Mutating a minibinder against a RICIN domain-containing protein

The target is a RICIN domain-containing protein from Glycomyces xiaoerkulensis, and the sequence used may be just one domain of it.

Target sequence: VQQWELEDLGNGYHAIRNAYSGLCLDDYEWGTEDGAEVRQWTCNGNEVQQWEIVDAGGGYSNIVNRYSGLCL

The site consists mostly of strands, one stretch running from Val1 to Asp8 and another lying around Tyr60 to Val64. The starting design, a 93-residue minibinder, pairs its first strand with the former and its fourth strand with the latter, while its helices lie against target Tyr60.

Starting design: SNKYRLFQFQVEVDGETVLLMPGIDLETGEPGELLFKRRSPSAVSPERILRAFAEYIRARGYSEYADELERALDAGDHSRVREVALRFAQRVQ

This is the structural model for those sequences.
């Protein structure tokens, strides 16, 4: 099971870093293909590696990618 | 500064792969928020995702965890849902 560390970037967004590889959660193939992958990638500070936690009630939340959420 | 550890599962719901991420606050040991990553804006409720997760758990032979998760969902006991999801994640890591 993959494990990740959540890092508050101080601007409303978070980086999500793999506990073993040290790579960042990256939304490289956002919505272009059915079954698009969520990938690990070298941490580069780009918006594709920044995530907002958006409350869904009941102690549940969605993570929303800064890049793909802004392109809508 | 709090440190949060997230676990990751891939759960199929209505043809979409949802990342379901139970969390634990490493400083307190308490369950954190349960996070979802979705490809599409939500037509599918958290409850529907979590019932699909119960099926995922059952398919892997952990029927007791699946039963407990379903009972917590039936009761609307969100705190228990987060606890069961985290406990399963810790069991199978």
């Amino acid at each position: 099971v993959q494990q990740w560390e959540l890092e508050d970037l101080g601007n409303g967004y978070h980086a999500i870093r793999n506990a073993y590889s040290g790579l960042c959660l990256d939304d490289y193939e956002w919505g272009t293909e059915d079954g698009a992958e969520v990938r690990q990638w070298t941490c580069n500070g780009n918006e594709v590696q920044q995530w907002e936690i958006v409350d869904a009630g009941g102690g549940y939340s969605n993570i929303v990618n800064r890049y793909s959420g802004l392109c809508l | 500064s709090n440190k949060y550890r997230l676990f990751q599962f891939q759960v199929e719901v209505d043809g979409e792969t949802v990342l379901l991420m139970p969390g634990i606050d490493l400083e307190t040991g308490e369950p954190g928020e349960l996070l979802f990553k979705r490809r599409s804006p939500s037509a599918v409720s958290p409850e529907r995702i979590l019932r699909a997760f119960a099926e995922y758990i059952r398919a892997r032979g952990y029927s007791e965890y699946a039963d407990e998760l379903e009972r917590a969902l039936d009761a609307g006991d969100h705190s228990r849902v987060r606890e069961v999801a985290l406990r399963f994640a810790q069991r199978v890591q």

All structures and effects described here come from computation, not from experiment. Each candidate is made from the working design, the best so far, and is compared with it.

Once the p.Tyr4Phe variant is considered, binding is expected to increase relative to the starting design. Binder residue 4, in the first strand, keeps its backbone hydrogen bond to target Leu6 but loses its side-chain contact there, while binder Arg5 reaches target Ala19. The hydroxyl appears dispensable, though the contacts do not explain the gain. This becomes the working design.

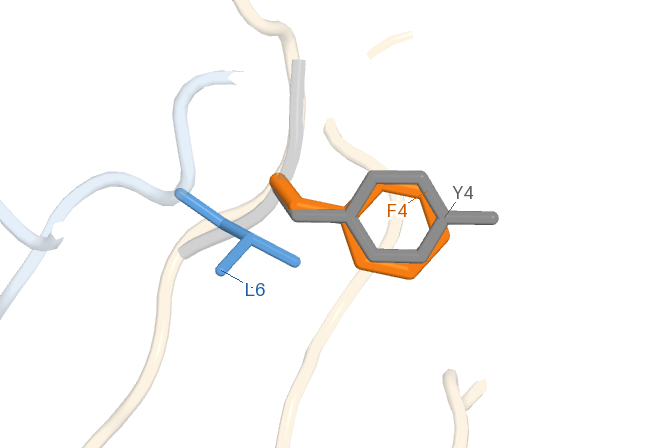
The p.Tyr4Phe mutation beside target Leu6, with the old side chain gray, the new one orange and target residues blue. Only one of the repeated predictions is pictured each time, with dashes for its possible hydrogen bonds; some don't hold up in repeat predictions, and the text doesn't count them.

If the binder is edited by p.Arg5Trp, it is predicted to bind less strongly. In the first strand, Arg5 hydrogen-bonds to target Gln3 and forms a salt bridge with target Glu5. Tryptophan keeps the hydrogen bond and lies against Glu5, but cannot complement its charge, which may account for the drop. The mutation is set aside.

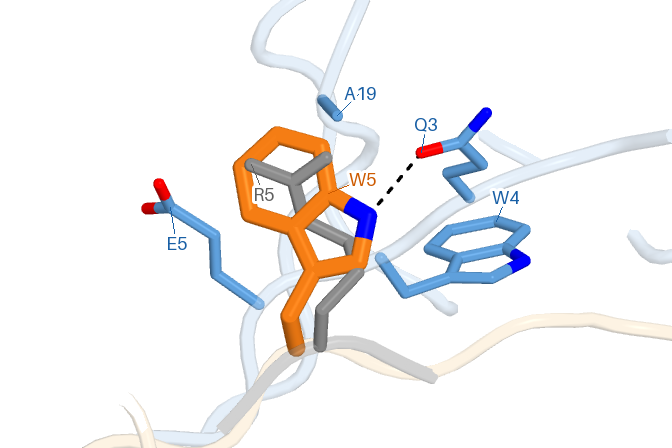
The p.Arg5Trp mutation with target Gln3, Trp4, Glu5 and Ala19.

Following p.Leu6Ile and p.Leu34Phe, the target is predicted to be bound worse than by the working design. Binder Ile6 still meets target Trp4, and Phe34, in the fourth strand, still meets target Tyr60. However, backbone hydrogen bonds disappear between binder residue 34 and target Gly59, and between binder Phe4 and target Leu6. Looser strand pairing is a plausible cause, but neither mutation can be singled out, and neither is kept.

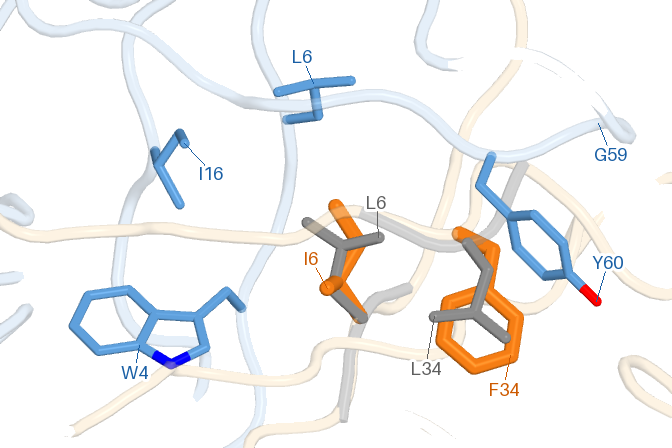
The p.Leu6Ile and p.Leu34Phe mutations with target Trp4, Leu6, Ile16, Gly59 and Tyr60.

With p.Lys3Arg and p.Gln93Ser together, binding is expected to increase. Neither lysine nor arginine at binder loop position 3 holds a steady contact, and the shorter terminal Ser93 gives up a hydrogen bond to target Gln3. Meanwhile, binder Asn2 gains a hydrogen bond to target Glu5. The benefit may be indirect and cannot be assigned to either mutation. Both enter the working design.

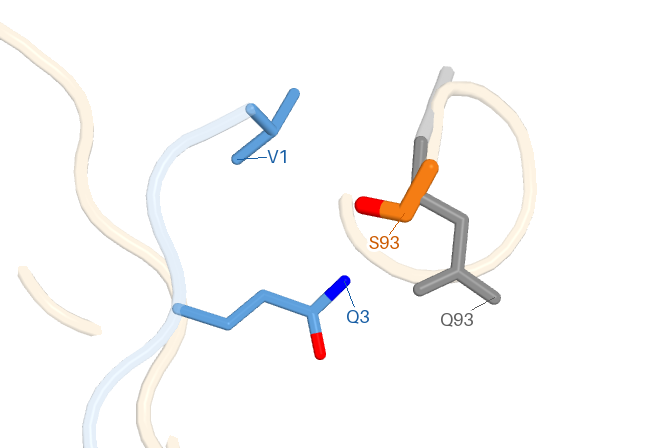
The p.Gln93Ser mutation with target Val1 and Gln3.

If the binder carries p.Asn2Lys, it is predicted to bind about as strongly as before. Lys2 abandons the asparagine's hydrogen bond to target Glu5 and finds no steady partner. Binder Arg3 forms a salt bridge with that glutamate, perhaps compensating. The working design keeps Asn2.

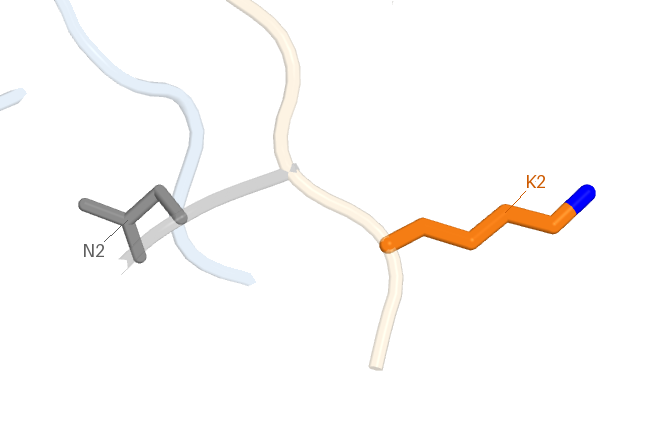
The p.Asn2Lys mutation, with the old binder laid onto the new pose and no target residue close enough to draw.

Following p.Arg5Trp, now in the presence of Arg3 and Ser93, the target is predicted to be bound about as well as by the working design. Binder residue 5 again loses its salt bridge, but Arg3 takes over at target Glu5, and binder Asn2 shifts to a backbone hydrogen bond with target Asp8. These new contacts may cushion the loss. Arg5 stays.

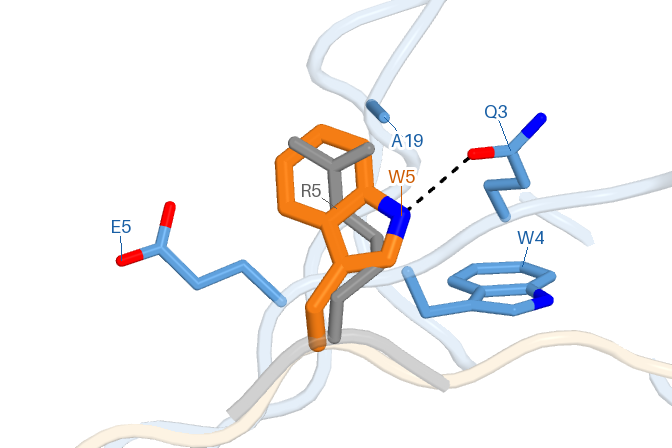
The p.Arg5Trp mutation among target Gln3, Trp4, Glu5 and Ala19.

Once p.Leu6Ala and p.Arg82His are introduced, binding is expected to decrease sharply. Binder Ala6 keeps the backbone pairing with target Trp4 but no longer covers its side chain. His82, in the third helix, hydrogen-bonds to the backbone of target Gly59, while binder Leu34 loses its own bond to that glycine. Stripping nonpolar cover from the tryptophan could be costly, though the two effects are not separated. Both mutations are dropped.

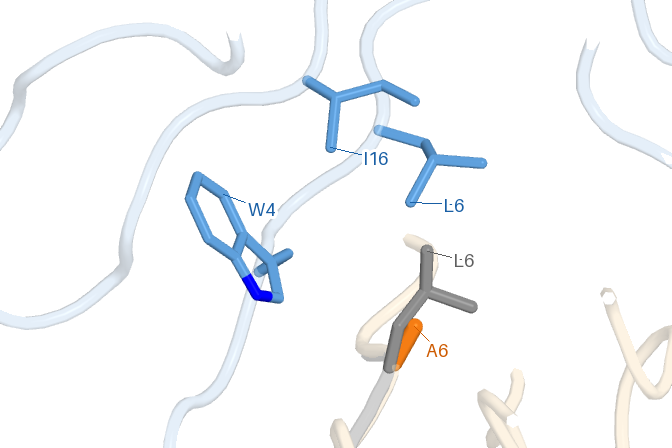
The p.Leu6Ala mutation with target Trp4, Leu6 and Ile16.

If the binder is edited by p.Arg38Gln, it is predicted to bind more strongly. In the loop after the fourth strand, Arg38 rests against target Cys71 and Leu72, whereas glutamine hydrogen-bonds to target Asn62. Binder Ser42 also bonds to Asn62, and binder Pro41 settles against target Val64. A shorter, neutral amide seems to suit the asparagine and let the loop sit closer. Gln38 joins the working design.

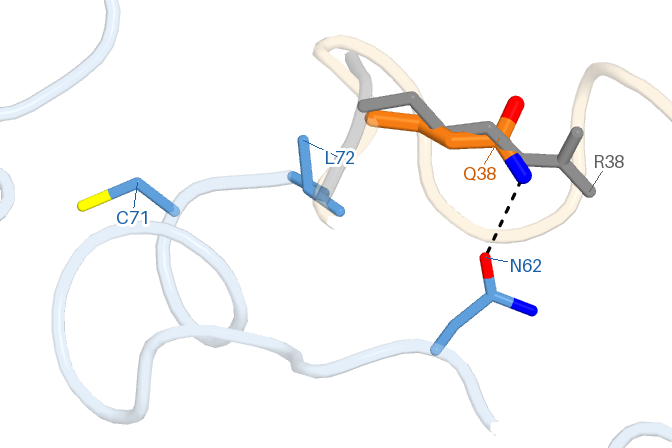
The p.Arg38Gln mutation with target Asn62, Cys71 and Leu72.

Following p.Arg5Ala, the target is predicted to be bound worse. Binder Ala5 only grazes target Trp4, giving up the hydrogen bond to Gln3, the salt bridge to Glu5 and the contact with Ala19. A methyl group apparently offers too little reach or polarity here, and Arg5 is retained.

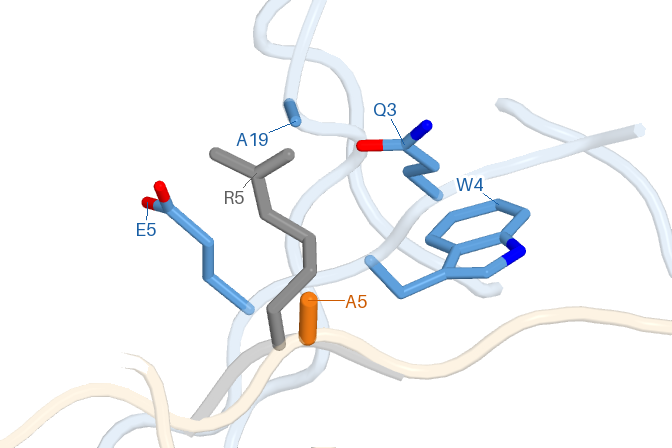
The p.Arg5Ala mutation with target Gln3, Trp4, Glu5 and Ala19.

When p.Asn2Lys and p.Arg5Trp are combined, binding is expected to decrease. Both mutated residues let go of target Glu5, and binder Met21 moves from target Trp4 to Ile63. Binder Arg3 bridges to Glu5, but this evidently does not guarantee compensation. The pair is set aside.

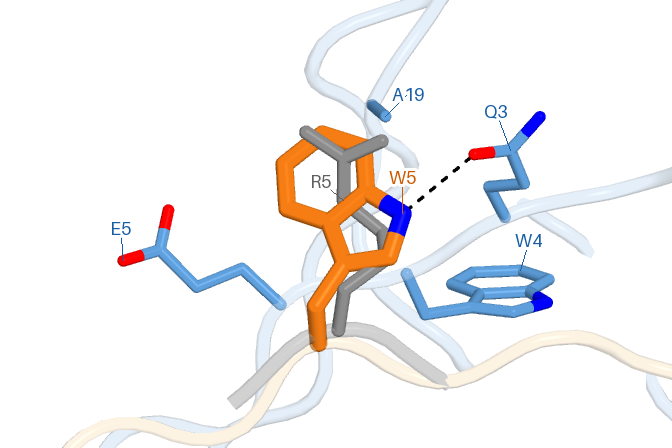
The p.Arg5Trp mutation near target Gln3, Trp4, Glu5 and Ala19.

If p.Asn2Lys is made alone, with Gln38 now in place, the binder is predicted to bind about as strongly as the working design. Lys2 again has no steady contact, and binder Arg3 again pairs with target Glu5. This suggests that the preceding loss depends on Trp5, alone or in combination. Nothing is carried forward.

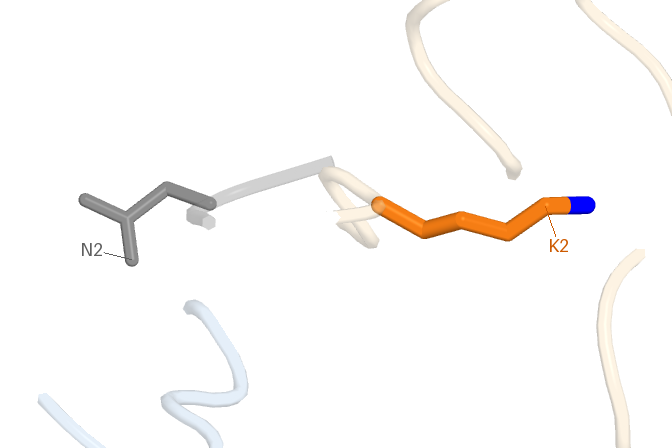
The p.Asn2Lys mutation, shown by overlaying the old binder on the new pose, with no target residue in drawing range.

Following p.Arg5Trp and p.Arg82His, the target is predicted to be bound worse. Binder Arg3 once more replaces the salt bridge that residue 5 loses. However, His82 lacks the arginine's contact with target Gly59, and binder Met21 leaves target Trp4. Several small losses may add up, and neither mutation is kept.

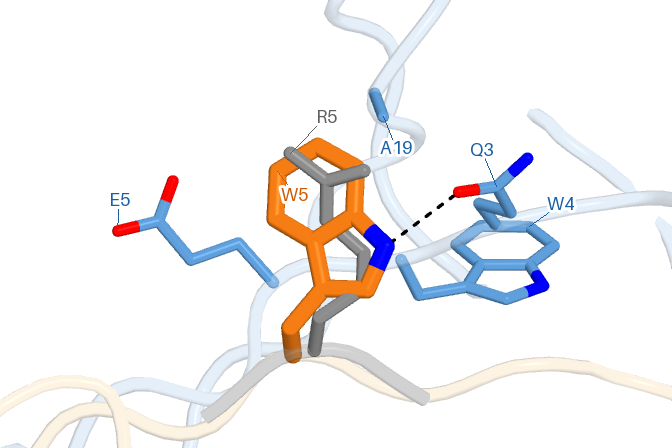
The p.Arg5Trp mutation alongside target Gln3, Trp4, Glu5 and Ala19.

Once the variant with p.Asn2Lys and p.Leu26Met is considered, binding is expected to stay roughly level. Binder Lys2 just brushes target Leu6, and loop residue 26 has no steady target contact before or after. No new Arg3 salt bridge appears this time, so the hydrogen bond from Asn2 to target Glu5 may simply matter little. The working design stands.

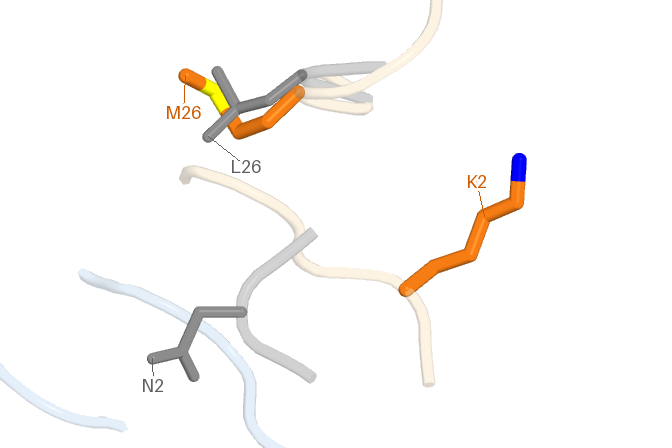
The p.Asn2Lys and p.Leu26Met mutations, with the old binder laid onto the new pose and no target residue near enough to draw.

If the binder is edited by p.Met21Gln, it is predicted to bind far less strongly. From the second strand, Met21 lies against target Trp4. Glutamine is similar in length but only skims target Trp4, Ile16, Leu25 and Ile63, and binder Gln8 loses side-chain contact with target Gln2. These nonpolar surroundings probably leave the amide without hydrogen-bond partners. Met21 stays.

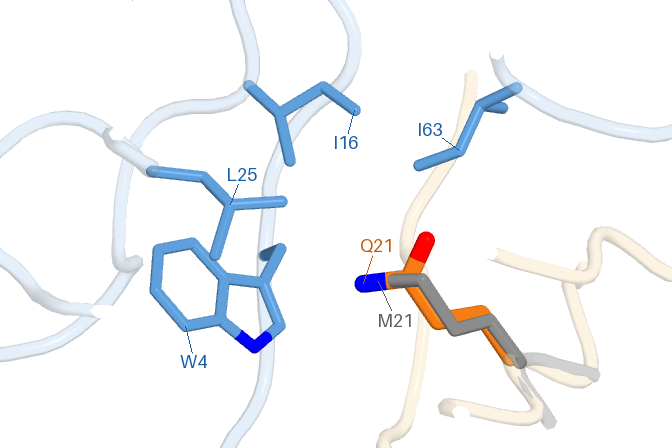
The p.Met21Gln mutation with target Trp4, Ile16, Leu25 and Ile63.

Following p.Ala59Arg, the target is predicted to be bound about as well as before. This position in the binder's first helix makes no steady target contact with either side chain. Binder Met21 slips off target Trp4 without evident cost, hinting that its nonpolar character matters more than that particular contact. The mutation is not adopted.

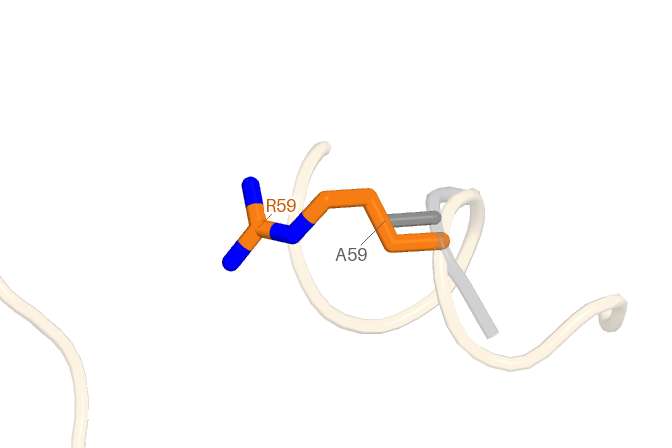
The p.Ala59Arg mutation, with no target residue close enough to draw.

With p.Phe4Thr and p.Arg5Glu together, binding is expected to decrease. Binder Thr4 preserves the backbone hydrogen bond to target Leu6. The new glutamate loses the arginine's hydrogen bond and salt bridge, and binder Asn2 also releases target Glu5. Placing one acid near another is a likely liability, although the threonine's share is unknown. Both are dropped.

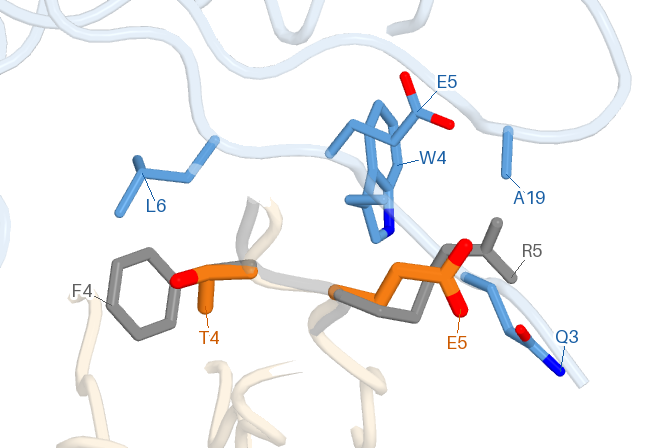
The p.Phe4Thr and p.Arg5Glu mutations with target Gln3, Trp4, Glu5, Leu6 and Ala19.

The best design overall carries p.Lys3Arg, p.Tyr4Phe, p.Arg38Gln and p.Gln93Ser. It is predicted to bind far better than the starting design, and its interface is modelled with confidence.

Final design: SNRFRLFQFQVEVDGETVLLMPGIDLETGEPGELLFKQRSPSAVSPERILRAFAEYIRARGYSEYADELERALDAGDHSRVREVALRFAQRVS

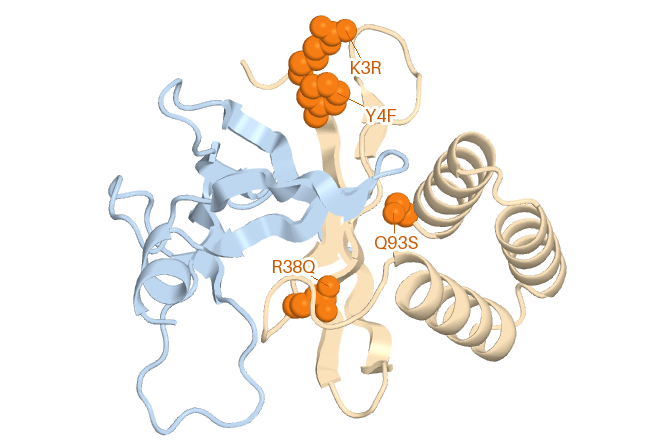
The whole final complex, with the target pale blue, the binder pale orange and side chains that differ from the start as orange spheres.

Against this target, the predictions favor a binder that pairs backbone with both stretches of strand: binder residues 4, 6 and 8 with target Leu6, Trp4 and Gln2, and binder residues 34 and 36 with target Gly59, Ser61 and Ile63. Near target Trp4 they favor nonpolar side chains, Met21 most clearly and probably Leu6. Target Tyr60 stays surrounded by binder Leu34, Phe36, Pro46, Leu50, His78 and Val81, although none of these is varied alone.

At binder position 5, the predictions favor arginine, which serves both target Gln3 and Glu5. They prefer phenylalanine to tyrosine at 4 and a neutral amide facing target Asn62 at 38, with Arg3 and Ser93 supported only as a pair. Binder positions 2, 26 and 59 tolerate the changes tried. The predictions argue against a polar amide at 21 and a small side chain at 5, and tryptophan at 5 is neutral at best. Less certainly, since these changes come in pairs, they discourage an acid at 5, a shortened side chain at 6 and mutations that disturb the strand pairing.